User: The target is the bacterial ribonuclease VapC: MSAPAGPLDALGRVVVDASVAIKWFVPEIHAAAARRLLREGLTLLAPDLIWAEVANALWRKWREQELPAEAVEGILDDFRRYPLHITSGESLYDVAWPVAQGSGRTFYDSLYLALAMSNGCPMVTADLRFYNAIKDTPWGRYCLWVEDVP
The starting design is an 80-residue minibinder: NPFRRLRRLLRVIDYYLRRVYIRIKAIRHLRAQRGDGGDADQRRRDLRALARLETIYNILTSLYQIVKARADEVDAADAQ

A model of the two together, with the target as the first chain:
């Protein structure tokens, strides 16, 4: 039928997860693809969980001596300034719970899918294990691999 | 070790390039959302901020290229 990202430019909205957002700031694989989402005509959506997930990912990089504390602080400051459209996780629970049951993904992962489904737009992920787990399920049409973003 | 110092400097420059890039994109995004609806003072502040950030981005890009060229020279000399 249609590709998951087919209406991306027509709607101008995508959900992003922490795997994408972290790559805006660190030189990891897929970072260039993730940065293409930082275009003016594209509204970036996320559940409020994304704040904790990005902070925890950066905390791990500090703990593992990949980033000094000042770098983590600067990244978090800049991330909070980017105009993400944040949705309360509580408002998503009624959709996220059956998604978690049906997809076998964690409730946390299912919040991102729930937000995408509720908005009729795709989510973009750079988490290959998550992507592979859902791409061939009914939820796969709501998930775009980060390198497939036009 | 001068090779390690130069490569470390490249990582620092890259870090600031990524942050400056994000700030530029954030301002441009907010300006696009507002269109003509923002007040004149906000438009002037935004344009000045963009001009400064774009200048910083260009300077850091040029510096990155200079440092990279020097790092590559040191690397080539070590290969001999």
């Amino acid at each position: 039928m249609s590709a998951p990202a087919g209406p991306l430019d027509a709607l101008g909205r995508v959900v992003v997860d922490a795997s994408v957002a972290i790559k805006w700031f660190v030189p990891e694989i897929h970072a260039a693809a993730a940065r293409r989402l930082l275009r003016e005509g594209l509204t970036l959506l996320a559940p409020d969980l994304i704040w904790a997930e990005v902070a925890n990912a950066l905390w791990r990089k500090w703990r593992e001596q990949e980033l000094p504390a000042e770098a983590v602080e600067g990244i978090l400051d800049d991330f909070r300034r980017y105009p993400l459209h944040i949705t309360s996780g509580e408002s998503l629970y009624d959709v996220a719970w059956p998604v978690a049951q049906g997809s076998g993904r964690t409730f946390y992962d299912s919040l991102y899918l729930a937000l995408a489904m509720s908005n009729g737009c795709p989510m973009v992920t750079a988490d290959l294990r998550f992507y592979n787990a859902i791409k061939d399920t009914p939820w796969g049409r709501y998930c775009l691999w980060v390198e497939d973003v036009p | 070790n001068p090779f390690r110092r130069l490569r470390r400097l490249l990582r620092v420059i890259d870090y600031y390039l990524r942050r400056v890039y994000i700030r530029i994109k954030a301002i441009r995004h907010l300006r696009a959302q507002r269109g003509d609806g923002g007040d004149a003072d906000q438009r002037r502040r935004d344009l000045r901020a963009l001009a400064r950030l774009e200048t910083i981005y260009n300077i850091l890009t040029s510096l990155y290229q200079i440092v990279k060229a020097r790092a590559d020279e040191v690397d080539a000399a070590d290969a001999q």
Where is the site?

Expert: It spans target helices and loops, around W24 to E40 and E64 to H85. All structures and outcomes here are computed, with no measurement to confirm them. Each variant mutates the template, the best binder so far.

User: With Y to F at position 15 and R to H at position 19, is binding more or less avid?

Expert: Both sit in binder helix 1, with unknown contacts because the starting design has no reliable placement. Less avid, by prediction. The variant cannot be placed either, leaving the reason open.

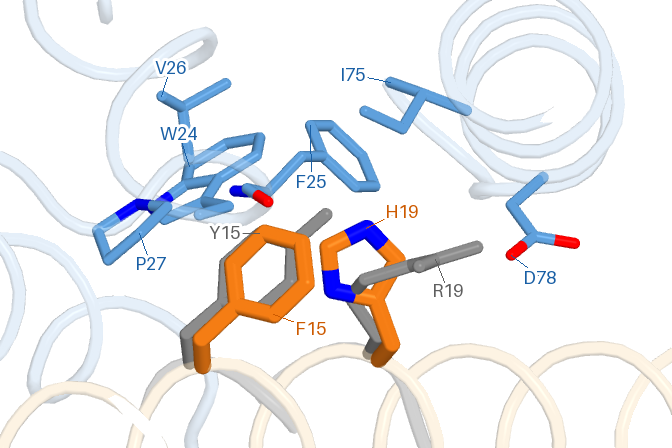
Y to F at position 15 and R to H at position 19 near target F25 and D78, with the old binder overlaid on the new pose (old side chains gray, new orange, target blue). These views use one predicted model apiece and draw its polar contacts as dashes; the text follows the consensus of the predictions, so the two can differ.

User: Do R to Y at position 23 and L to R at position 30, in helix 1, sacrifice binding strength?

Expert: Yes, predicted strength falls. The pose remains too uncertain to explain why.

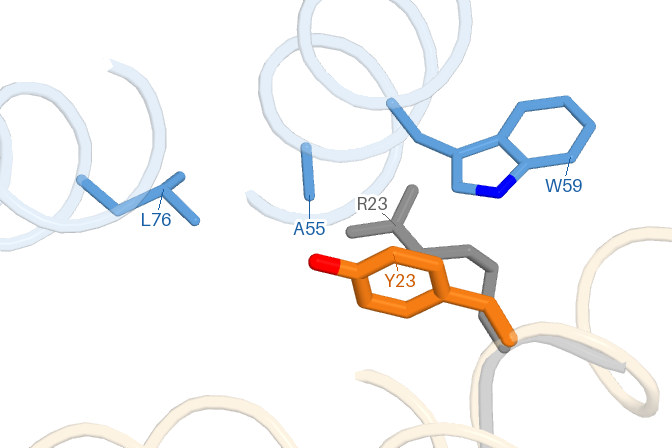
R to Y at position 23 near target A55, W59 and L76, with the old binder overlaid on the new pose.

User: Do R to V at position 18 and A to M at position 26, on that same helix, leave affinity intact?

Expert: No, computed affinity drops, again without dependable contacts to interpret.

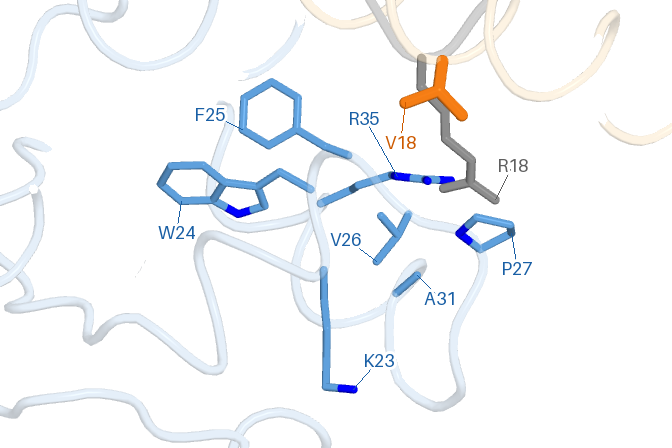
R to V at position 18, near target W24, F25 and R35.

User: Would R to Y at position 8 and D to Y at position 14 make the binder better?

Expert: Neither helix 1 residue has known contacts. Probably, yes, and this becomes the template. A pose emerges, with binder Y8 against target P68 and binder Y14 against target V26 and P27. Aromatic rings plausibly suit these nonpolar loop residues better than charges do, though neither mutation is tested alone.

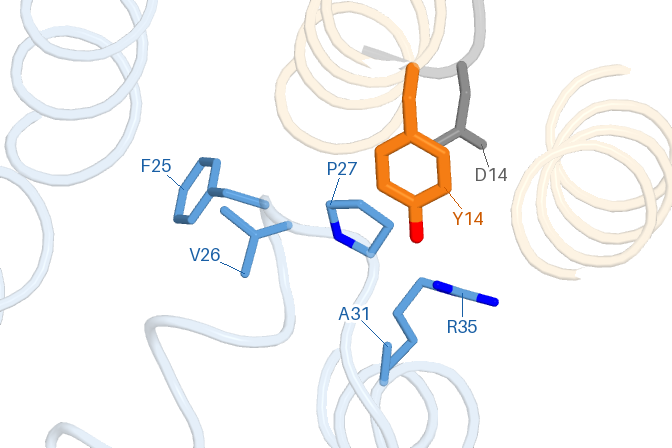
D to Y at position 14, near target V26 and P27.

User: Are Y to E at position 14 and Y to E at position 57 harmful or helpful?

Expert: Binder Y14 covers target V26 and P27, while Y57, in binder helix 2, leans on target R35. Very harmful, apparently. The pose becomes unreliable, perhaps because carboxylates cannot replace the rings' packing.

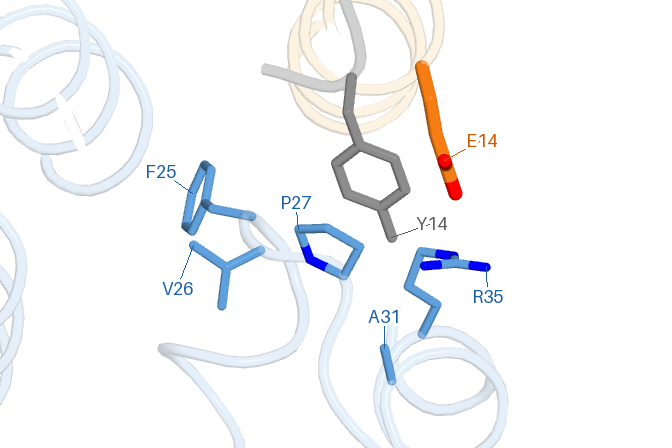
Y to E at position 14, near target V26 and P27.

User: Is binding enhanced by Y to L at position 57 and Y to H at position 64?

Expert: In binder helix 2, Y57 meets target R35 and Y64 has no stable partner. Yes, predicted binding is greatly enhanced, and both mutations carry forward. Neither new residue touches the target consistently, but binder Y15 gains target P27, L67 and P68, while binder Y21 leaves target R35. The benefit may be indirect, through how the helices settle.

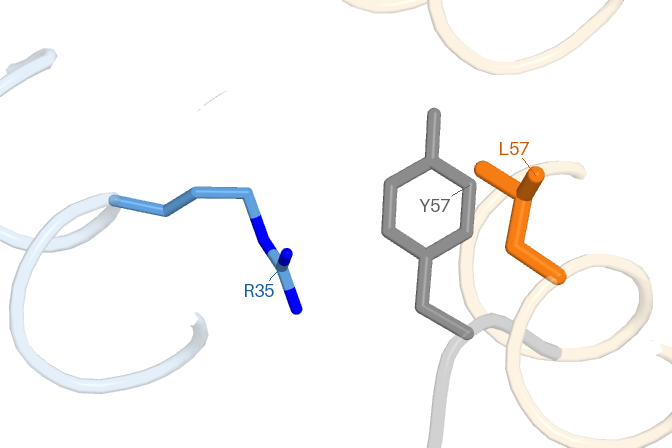
Y to L at position 57, near target R35.

User: Is binding more or less avid with Y to D at position 14 and H to V at position 29?

Expert: Binder Y14 rests on target P27. H29, in binder helix 1, contacts target E40, L44, Y82 and P83, hydrogen-bonding to Y82 and the L42 backbone. Far less avid, by prediction. Binder D14 only grazes target P27, and binder V29 keeps just target P83. Either loss of packing could contribute.

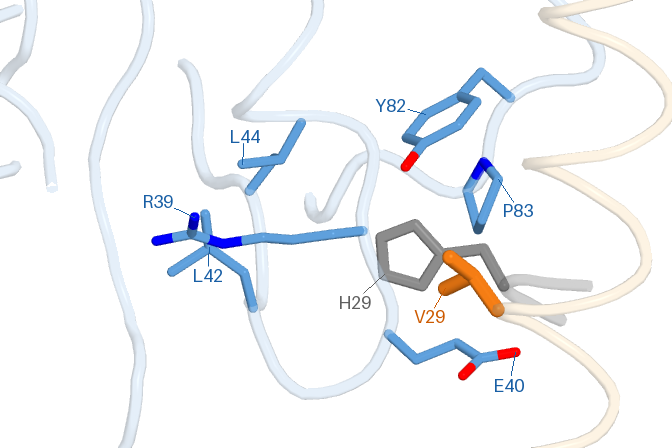
H to V at position 29, near target E40, Y82 and P83.

User: Do K to L at position 25 and R to N at position 28 sacrifice strength?

Expert: In binder helix 1, K25 hydrogen-bonds to the target L38 backbone, and R28 forms a salt bridge with target E40. Yes, modelled strength falls sharply. Binder L25 still touches L38 but lacks a side-chain donor, and binder N28 hardly reaches E40. Losing these polar links to the target loop probably hurts.

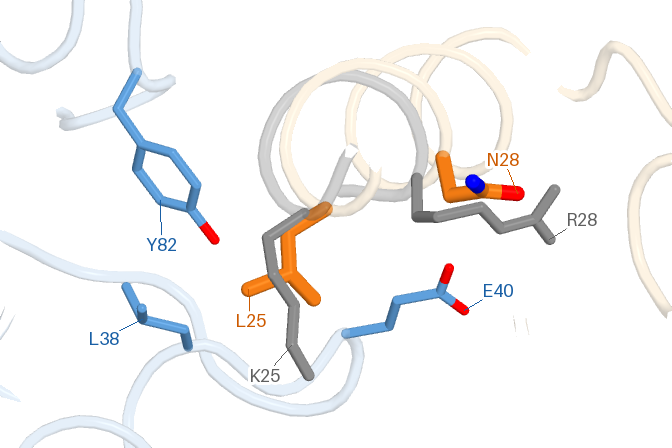
K to L at position 25 and R to N at position 28, near target L38 and E40.

User: Do R to Y at position 19 and A to W at position 26 leave affinity intact?

Expert: Binder R19 touches target I75, hydrogen-bonds to the target G74 backbone and pairs with target D78; binder A26 lies against target Y82. No, expected affinity drops steeply, and no trustworthy pose remains. A lost salt bridge or crowding by tryptophan could be responsible.

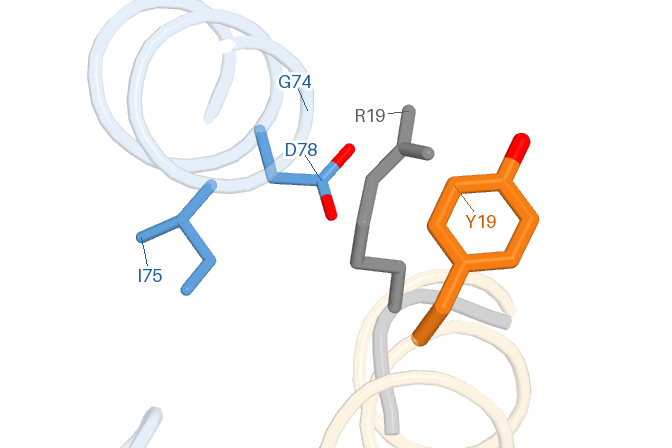
R to Y at position 19, near target G74, I75 and D78.

User: Would I to F at position 22 and H to V at position 29 improve the binder?

Expert: I22, in binder helix 1, touches target W24, F25 and Y82; binder H29 hydrogen-bonds to target L42 and Y82. Probably, yes, and both mutations join the template. Binder F22 additionally reaches target L38 and D78, suggesting that its ring fills this largely aromatic patch better. Binder V29 loses the hydrogen bonds but meets target R39, Y82 and P83, while binder Y14 gains hydrogen bonds to target R35 and the V26 backbone. Since valine is tolerated here, its earlier setback may owe more to losing Y14.

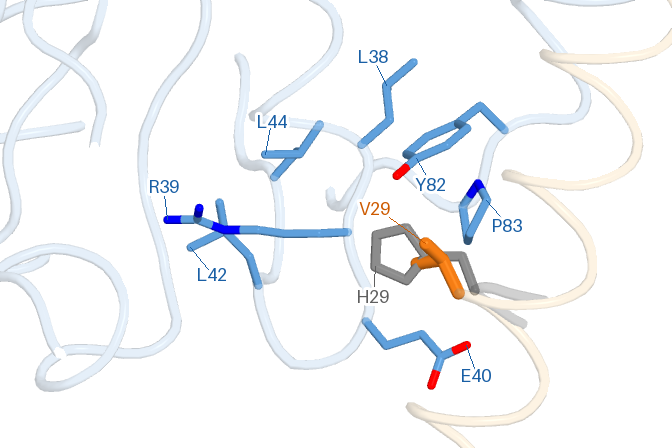
H to V at position 29, near target R39, Y82 and P83.

User: Are R to A at position 11, R to Q at position 18 and V to I at position 20 harmful or helpful?

Expert: In binder helix 1, R11 hydrogen-bonds to the target E66 backbone, R18 touches target W24 and F25 and pairs with D78, and V20 has no lasting contact. Helpful, apparently, so all three are kept. Binder A11 skims target E66 and L67, binder Q18 retains target F25, and I20 stays off the interface. Binder R7 and Y8 gain packing on target E66, perhaps because alanine leaves room, but the credit cannot be divided.

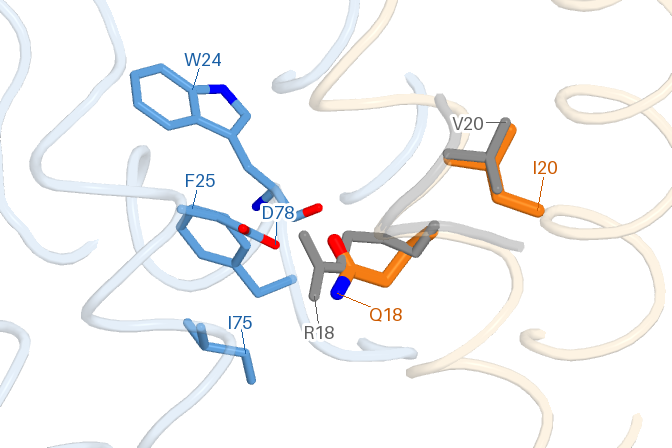
R to Q at position 18 and V to I at position 20, with target F25 and D78.

User: Is binding enhanced by A to L at position 11 and Q to P at position 18?

Expert: Binder A11 brushes target E66 and L67, and binder Q18 meets target F25. No, predicted binding is diminished. Leucine reaches target P27 and proline keeps F25, but binder Y14 loses target F25 and its hydrogen bond to R35. Proline may distort the helix.

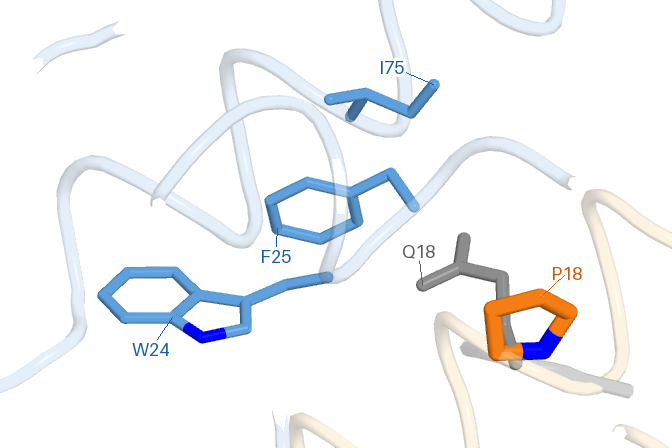
Q to P at position 18, near target W24 and F25.

User: Do Y to Q at position 14 and T to M at position 61 make binding more or less avid?

Expert: Binder Y14 covers target F25, V26 and P27 and hydrogen-bonds to R35; T61, in binder helix 2, meets target P27 and E28. Much less avid, as modelled. Methionine keeps threonine's partners, whereas glutamine retains only P27, making the missing tyrosine the likelier cause.

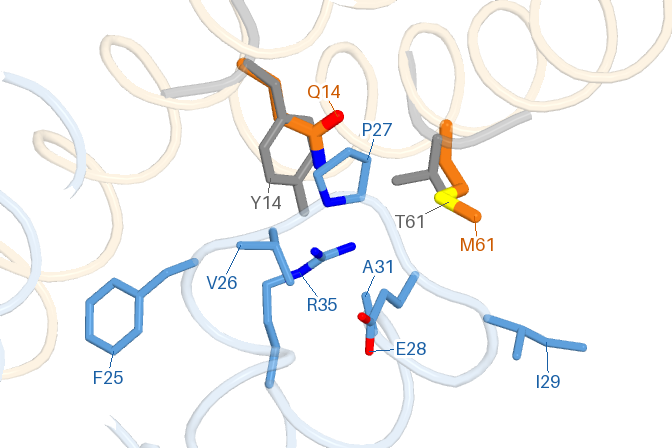
Y to Q at position 14 and T to M at position 61, near target P27, E28 and R35.

User: Do Y to D at position 14 and Q to R at position 18 sacrifice strength?

Expert: Binder Y14 spans target F25 to P27 and bonds to R35; binder Q18 also touches F25. Yes, computed strength falls heavily. The pose shifts, binder D14 scarcely reaches target P27, and binder R18 lies on target V26 and P27, close to R35. Lost packing and repulsion between the arginines may both contribute.

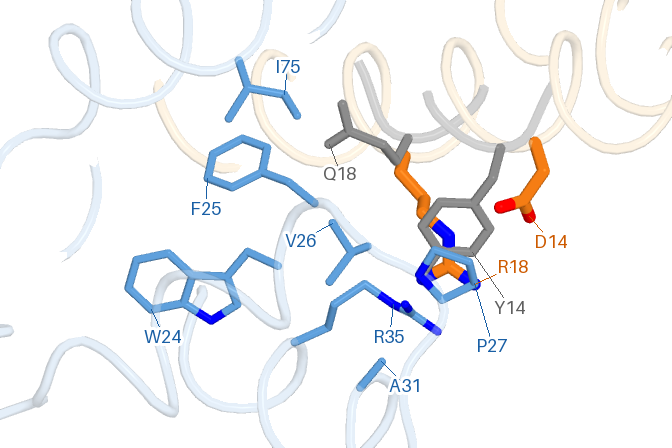
Q to R at position 18 and Y to D at position 14, near target P27 and R35.

User: Do R to H at position 23, R to I at position 28 and A to H at position 32 leave affinity intact?

Expert: In binder helix 1, R23 and R28 form salt bridges with target D78 and E40 respectively, and A32 touches E40. Yes, predicted affinity is about the same, and the template stays. Both bridges vanish, but binder I28 and H32 lie against target E40, H32 hydrogen-bonds to the target G41 backbone, and binder R19 gains packing on target D78. These contacts may compensate.

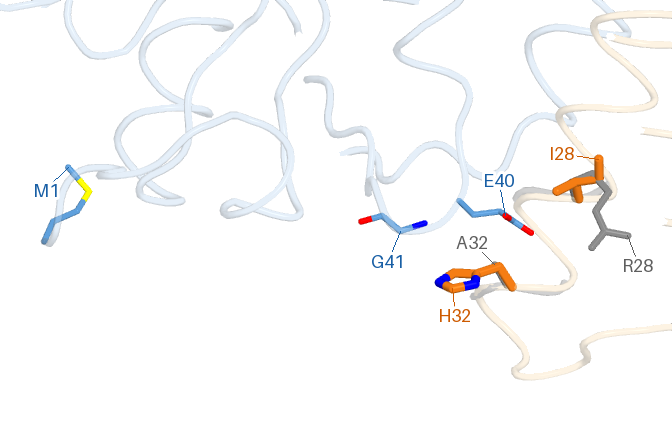
A to H at position 32 and R to I at position 28, near target E40 and G41.

User: Would Y to V at position 14, A to W at position 26 and Q to D at position 65 make the binder better?

Expert: Binder Y14 engages target F25 to P27 and R35, binder A26 meets target Y82, and Q65, in binder helix 2, hydrogen-bonds to the target P27 backbone. Probably not; it looks far worse. Valine keeps only P27, and aspartate has no steady partner. Tryptophan contacts target R81 and Y82 and bonds to the R81 backbone, which seemingly cannot offset those losses.

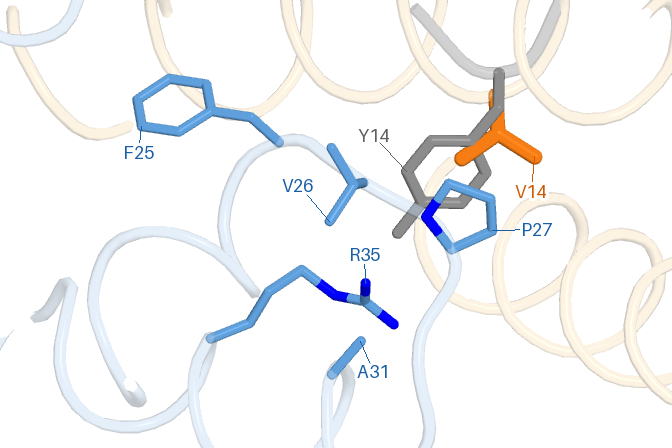
Y to V at position 14, near target F25, P27 and R35.

User: Which design is best overall?

Expert: The template carrying Y8, A11, Y14, Q18, I20, F22, V29, L57 and H64, predicted to be far better than the start: NPFRRLRYLLAVIYYYLQRIYFRIKAIRVLRAQRGDGGDADQRRRDLRALARLETILNILTSLHQIVKARADEVDAADAQ

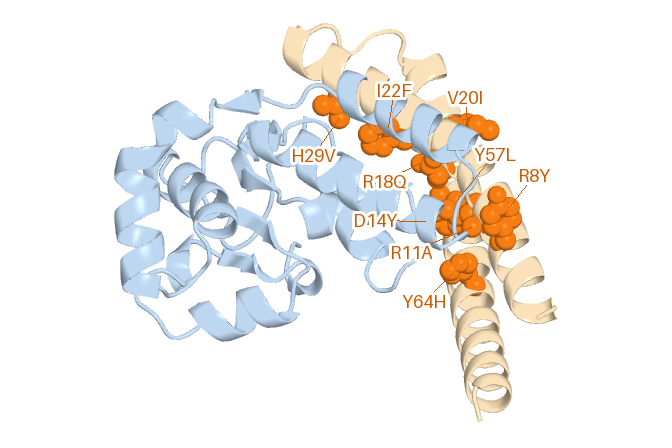
The final complex, with the target pale blue, the binder pale orange and side chains that differ from the start as orange spheres.

User: What does this target want from a binder?

Expert: The predictions favor aromatic side chains along binder helix 1: Y14 on target F25 to P27 with a hydrogen bond to R35, F22 among target W24, F25, F79 and Y82, and Y8 on the target loop from Q65 to P68. Around them, they favor positive binder R19 facing target D78, a donor such as binder K25 for the target L38 backbone, and small A26 against target Y82. In the final model, binder helix 2 adds L57 against target R35, and H64 and Q65 as donors to the target P27 backbone. The salt bridges from binder R23 and R28 look replaceable.

The predictions disfavor proline at binder position 18, bulk at 26 and, most consistently, replacing Y14: every variant exchanging it for E, D, Q or V fares far worse, although always alongside other mutations.